# Designing a minibinder for a DUF5666 domain

A lone leucine sits among the strands of this binding site, close to a loop with two glycines. It belongs to the target, a DUF5666 domain-containing protein from Methylobacteriaceae.

Target sequence: MKPSILALALVLALPVAANAQGHSHKGPNGGELVDVAGGHAEFVDTPTEIALHLSDEDGKPVSAKGATGKATILSGGKTETVDLAPTGTKLAGALTKPLASGDKVVVSARTADGRKIQVRHVER

The starting binder, 67 residues long: MERALRRMRRRFRDPADRRAFRRMARRAFAGVPDDVSDEDFEFLLEDLLRYFRRLLREARRGGGRAQ

Every structure and outcome here is a computed prediction, not a laboratory measurement. Each round changes the parent sequence, the best binder so far, and only improvements carry forward.

## Helix 3 against the target's strands

Q: Binder Leu44 and Asp47 both touch target Leu74 and Lys104, and Leu44 also reaches target Val106. If built, would L44S/D47S outbind the parent sequence?

A: Probably not; it is predicted to fall short, with no reliable placement on the target. Two small serines may leave nonpolar surface uncovered.

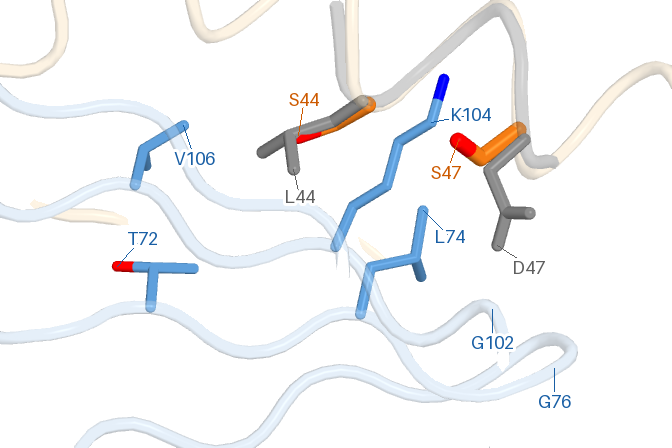
L44S/D47S near target Leu74, Lys104 and Val106, with old side chains gray, new ones orange and target residues blue. Dashes in these pictures mark polar contacts in a single prediction; the text goes by what most predictions agree on, which may be fewer bonds.

Q: Does L44W, enlarging that same leucine, improve binding?

A: No, predicted binding worsens, and the pose becomes uncertain. Tryptophan's double ring may fit poorly here.

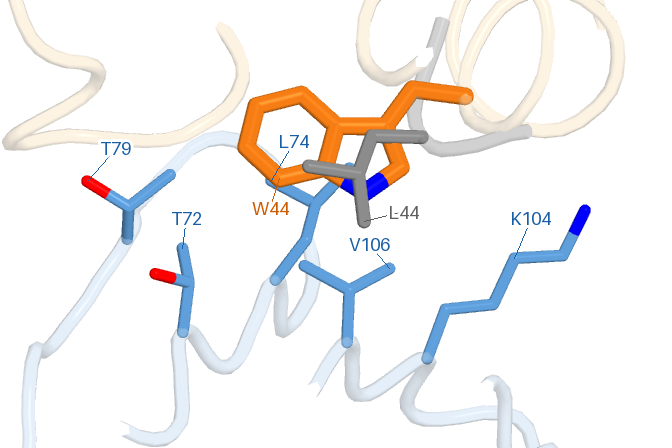
L44W beside target Leu74, Lys104 and Val106.

Q: Binder Glu39 grazes target Arg120. Does E39F/L44K, which also replaces the leucine against target Leu74, Lys104 and Val106, weaken the interaction?

A: Yes, the modelled interaction weakens, and no clear pose emerges. A positive charge beside target Lys104 is a plausible cause, though either change could contribute.

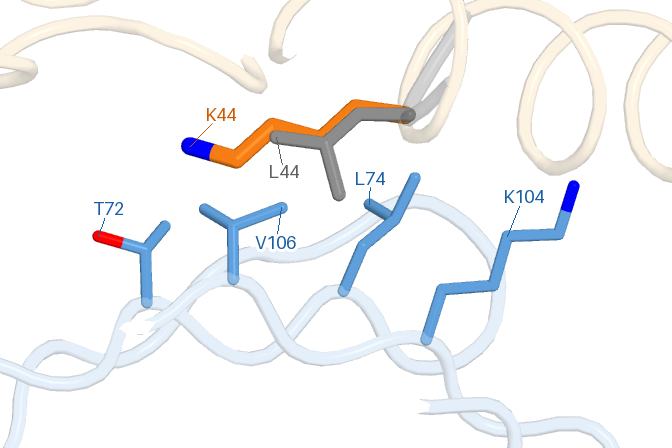
L44K among target Leu74, Lys104 and Val106.

## The binder's loop and the length of helix 3

Q: Val36, in the binder's loop, has no steady target contact. Is V36I harmful or helpful?

A: Helpful, the prediction says, so it joins the parent sequence. Ile36 brushes target Val106, while binder Val32 leaves target Thr72. The extra carbon may extend the nonpolar contact.

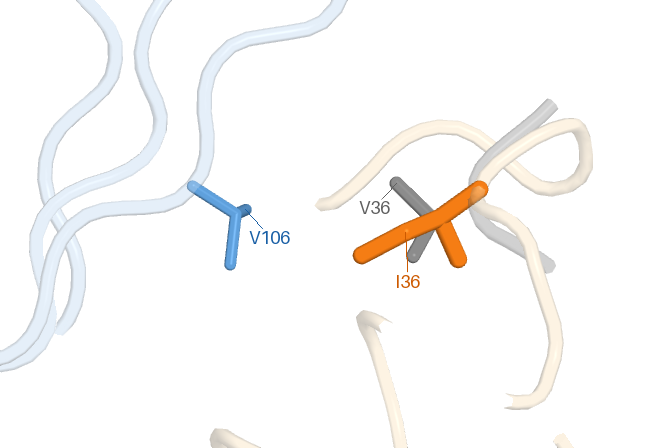
V36I beside target Val106.

Q: Binder Val32 touches target Thr79, Phe43 lies across target Lys104, Val106, Arg120 and Val122, and Asp47 forms a salt bridge with target Lys104. Could V32F/F43W/D47A boost affinity?

A: No, predicted binding drops sharply, leaving no dependable pose. Crowding by the larger rings is possible, but the three changes cannot be separated.

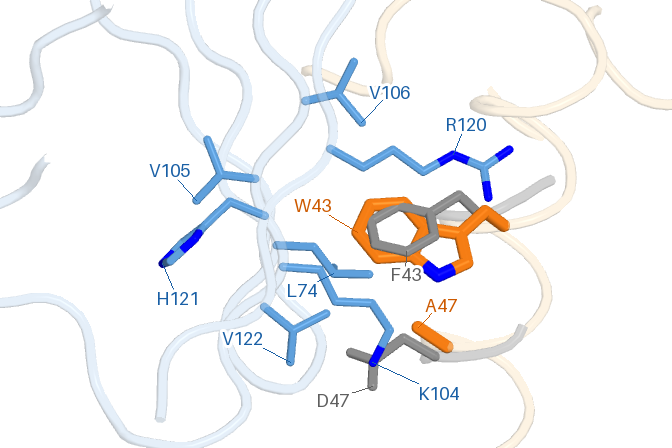
F43W/D47A with target Leu74, Lys104, Val106 and Arg120.

Q: Binder Leu48 rests on target Leu74 and Gly77, and Tyr51 covers target Gly76 and Gly77. Would L48F/Y51Q disrupt binding?

A: Yes, predicted binding is severely disrupted, and the binder finds no convincing position. Glycines expose backbone that a flat ring can lie against, so losing tyrosine may matter.

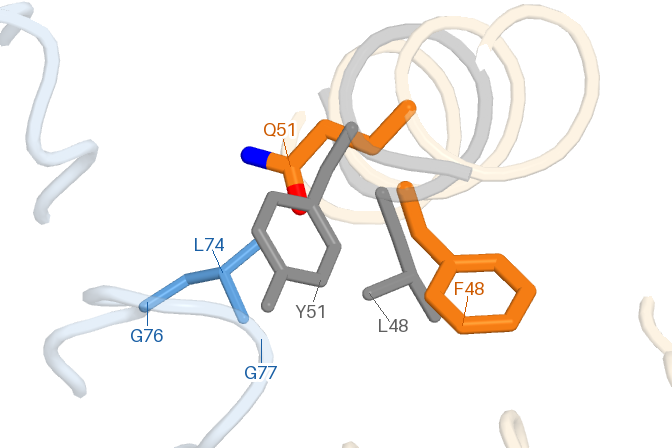
L48F/Y51Q near target Leu74, Gly76 and Gly77.

Q: Would Y51Q alone, replacing the ring over those glycines, beat the parent sequence?

A: Probably not; it is expected to bind worse. Gln51 only skims target Gly77, which supports a role for the ring. The loss is smaller than before, suggesting L48F adds harm in that pairing.

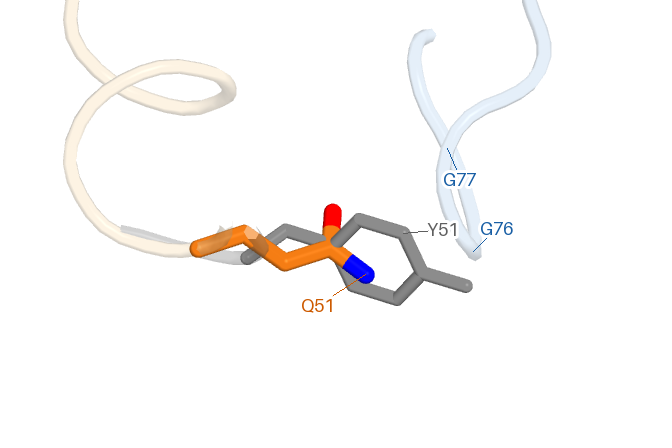
Y51Q beside target Gly76 and Gly77.

Q: Binder Glu39 now forms a salt bridge with target Arg120. Does E39I improve binding?

A: No, modelled binding is far worse, with no trustworthy pose. Isoleucine cannot make the charge pair, which may help anchor this parent sequence.

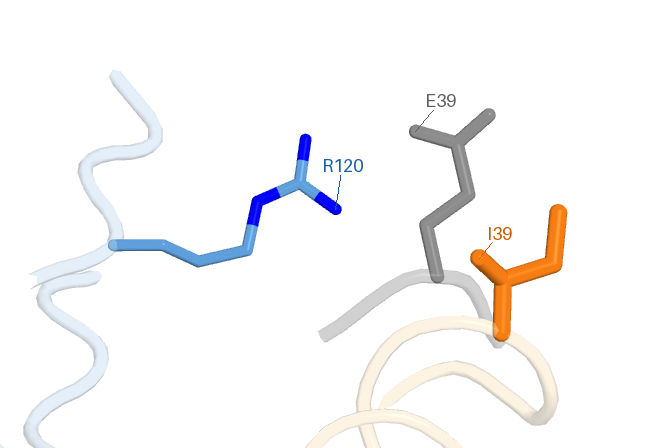
E39I beside target Arg120.

Q: Does L48Y/Y51E, replacing the binder's contacts with target Leu74, Gly76 and Gly77, weaken the interaction?

A: Yes, greatly, in the prediction, and the placement is unresolved. Charged glutamate is probably a poor substitute for the ring, though L48Y may share the blame.

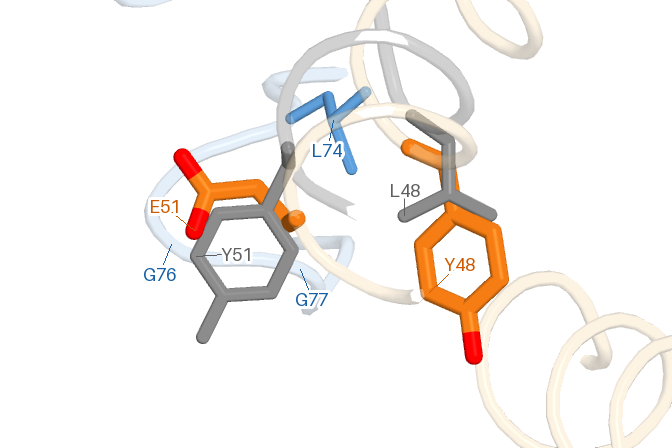
L48Y/Y51E near target Leu74, Gly76 and Gly77.

Q: Binder Phe43 spans target Lys104, Val106, Arg120 and Val122, while binder Glu58 makes no lasting contact. Is F43L/E58D harmful or helpful?

A: It is predicted to be very harmful, and no firm pose remains. Leucine probably cannot cover the ring's footprint, although an effect of E58D on the helix is also possible.

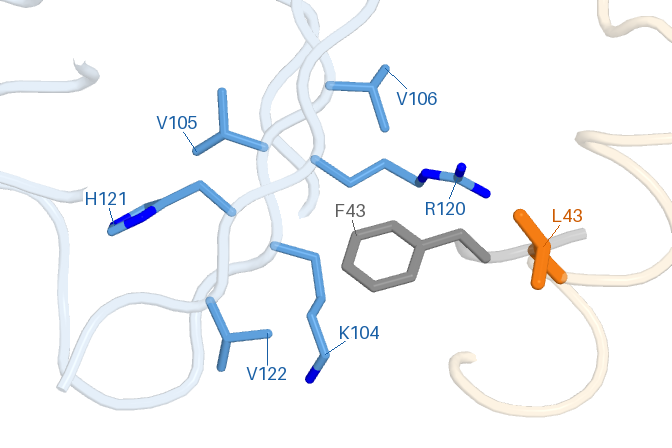
F43L among target Lys104, Val106, Arg120 and Val122.

## Around the target's charged side chains

Q: Binder Asp40 touches target Val106 and pairs with target Arg120; binder Leu56 has no regular partner. Could D40A/L56M boost affinity?

A: Yes, predicted binding rises, and both changes stay. Ala40 meets target Val106 and Gln118, while Met56 remains out of contact. Binder Ser37 gains a backbone hydrogen bond to target Gln118, and binder Val32 returns to target Thr72. A small nonpolar residue may let the loop settle, outweighing the lost salt bridge, but neither change is tested alone.

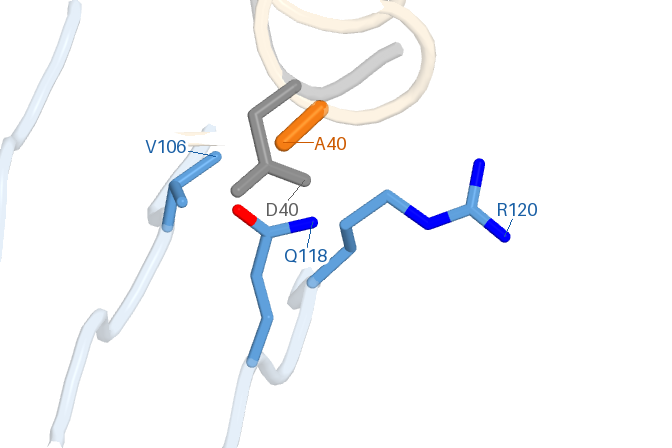
D40A with target Val106, Gln118 and Arg120.

Q: Binder Pro33 leans on target Lys70, and binder Arg18 lies outside the interface. Would R18W/P33D disrupt binding?

A: No, it enhances computed binding, and both are kept. Trp18 makes no steady contact, and Asp33 only grazes target Lys70. Binder Leu44 picks up target Lys104, while binder Phe29 loses target Leu74. These contacts do not readily explain the gain.

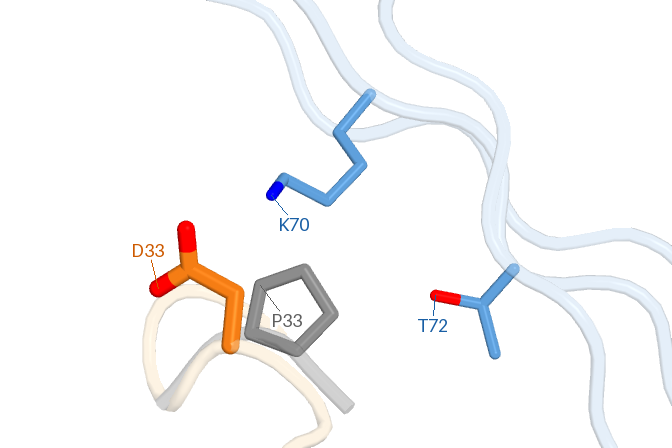
P33D near target Lys70 and Thr72.

Q: Binder Asp47 touches target Leu74 and bridges to target Lys104; binder Arg22 and Leu45 have no stable contacts. Would R22E/L45F/D47S outbind the parent sequence?

A: Most likely, by prediction, so all three carry forward. Ser47 touches target Lys104 without a salt bridge, and the other two remain off the interface. Binder Phe29 regains target Leu74, and binder Asp35 and Phe43 gain backbone hydrogen bonds to target Gln118 and Lys104, respectively. Together, the changes may seat the binder better.

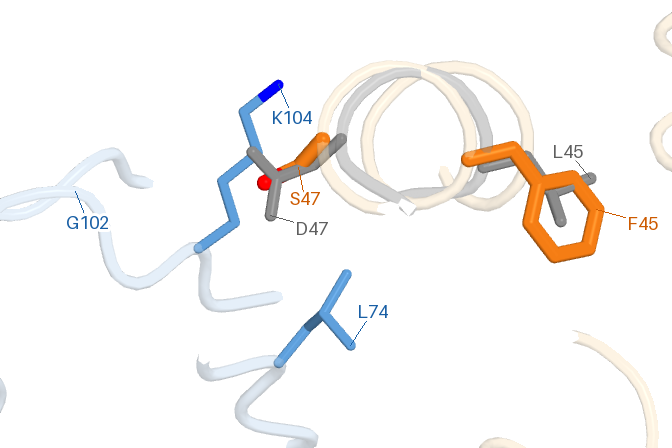
L45F/D47S with target Leu74, Gly102 and Lys104.

## The loop, helix 2 and their neighbors

Q: Binder Asp34 has no consistent target contact. Does D34L improve binding?

A: No, predicted binding worsens. Leu34 reaches target Thr72 and binder Val32 reaches target Thr81, but binder Phe29 leaves target Leu74, and binder Asp35 switches its backbone hydrogen bond from target Gln118 to Ser108. The new contact may pull the loop out of position.

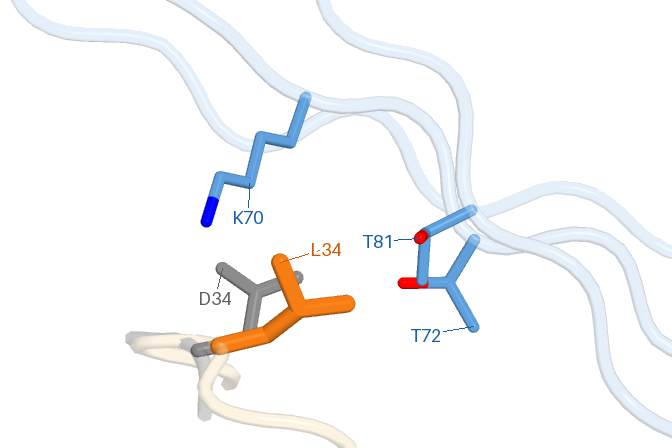
D34L near target Lys70, Thr72 and Thr81.

Q: Binder Ala40, Ser47 and Tyr51 touch target Val106, Lys104 and the glycine pair, respectively. Does A40D/S47A/Y51Q weaken the interaction?

A: Yes, the computed loss is large. Asp40 restores the salt bridge to target Arg120, Ala47 still meets target Lys104, and Gln51 hydrogen-bonds to the glycines' backbone. However, the binder's loop loses its backbone bonds to target Gln118, and binder Phe29 slips off target Leu74. The new polar contacts apparently cannot compensate.

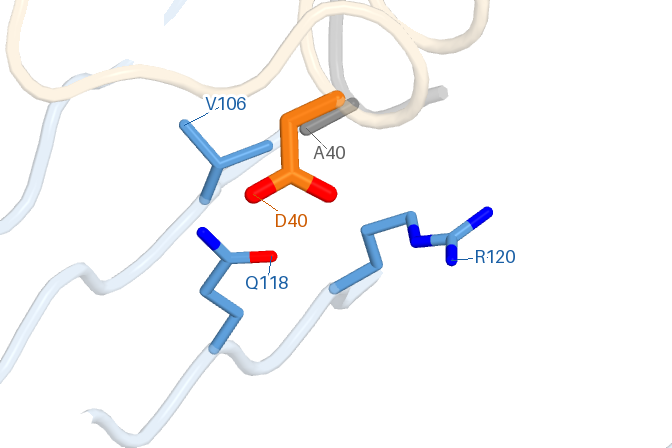
A40D with target Val106, Gln118 and Arg120.

Q: Phe29, on the binder's helix 2, sits against target Leu74 and Thr79. Is F29S harmful or helpful?

A: Very harmful, as modelled. Ser29 holds no steady contact, and target Lys104 loses both its backbone bond with binder Phe43 and its contact with binder Leu44. The ring probably helps brace the wider interface.

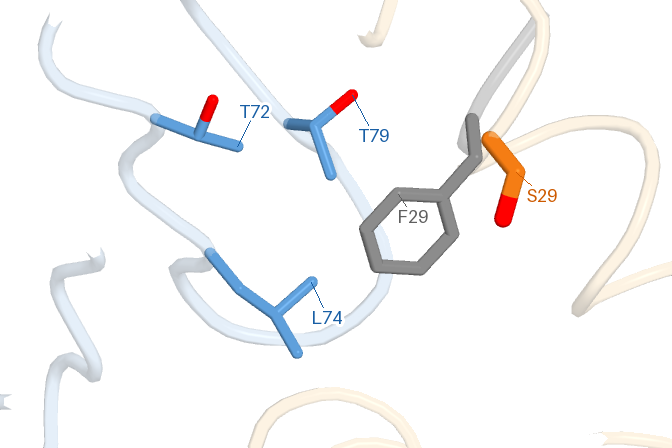
F29S near target Thr72, Leu74 and Thr79.

Q: Could F29W/D33Q, replacing that same ring and the aspartate grazing target Lys70, boost affinity?

A: No, expected binding falls steeply. Gln33 gains a backbone hydrogen bond to target Lys70, but Trp29 keeps only target Thr79, and binder Asp35 loses its bond to target Gln118. Tryptophan may be too bulky to sit as phenylalanine does, though D33Q could contribute.

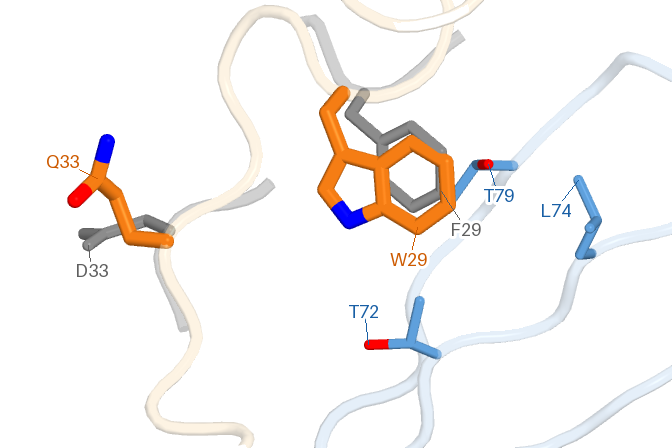
F29W/D33Q with target Thr72, Leu74 and Thr79.

## Target Leu74 and the glycine loop

Q: Binder Leu44 contacts target Leu74, Lys104 and Val106, while binder Leu48 contacts target Leu74 and Gly77. Would L44Y/L48F disrupt binding?

A: No, predicted binding looks about level, so the parent sequence stands. Both rings keep those partners, and Tyr44 adds hydrogen bonds to the backbone of target Thr72 and Val106. Binder Ile36 loses contact with those same residues, so gains and losses may cancel.

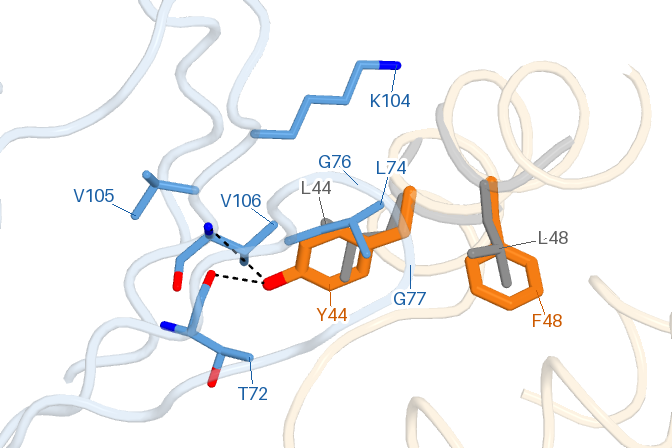
L44Y/L48F among target Thr72, Leu74, Gly77 and Val106.

Q: Binder Leu48 and Tyr51 still cover target Leu74 and the glycine pair. Would L48F/Y51Q beat this newer parent sequence?

A: Probably not; predicted binding is weaker. Phe48 keeps leucine's partners, but Gln51 hardly reaches the glycines, again suggesting that they suit a ring.

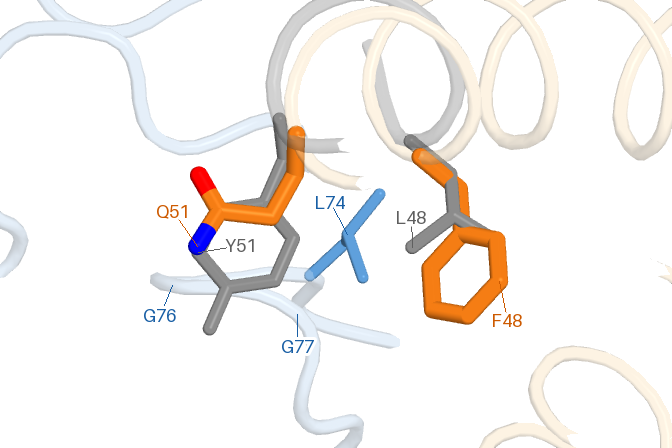
L48F/Y51Q beside target Leu74, Gly76 and Gly77.

## The whole interface

The best design carries R18W/R22E/P33D/V36I/D40A/L45F/D47S/L56M. It has a confidently modelled interface and is predicted to bind far better than the start.

Final sequence: MERALRRMRRRFRDPADWRAFERMARRAFAGVDDDISDEAFEFLFESLLRYFRRLMREARRGGGRAQ

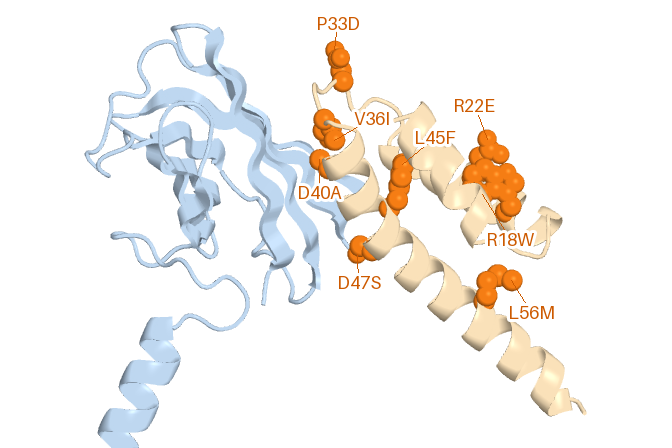
The final complex, with the target pale blue, the binder pale orange and changed side chains as orange spheres.

The predictions favor a nonpolar face over the target's strands: binder Phe29 and Leu48 on target Leu74, binder Leu44 between target Leu74 and Val106, and binder Phe43 across target Lys104, Val106 and Val122. Binder Tyr51 supplies a flat ring for the glycine loop. They also favor isoleucine at binder position 36 and loop hydrogen bonds to target Gln118. Small residues suit binder positions 40 and 47, although both arrive alongside other changes.

They disfavor serine at 29, leucine at 34, isoleucine at 39, tryptophan at 44 and glutamine at 51. Tyrosine at 44 is tolerated together with Phe48. Avoid adding a salt bridge or hydrogen bond at the expense of the nonpolar fit.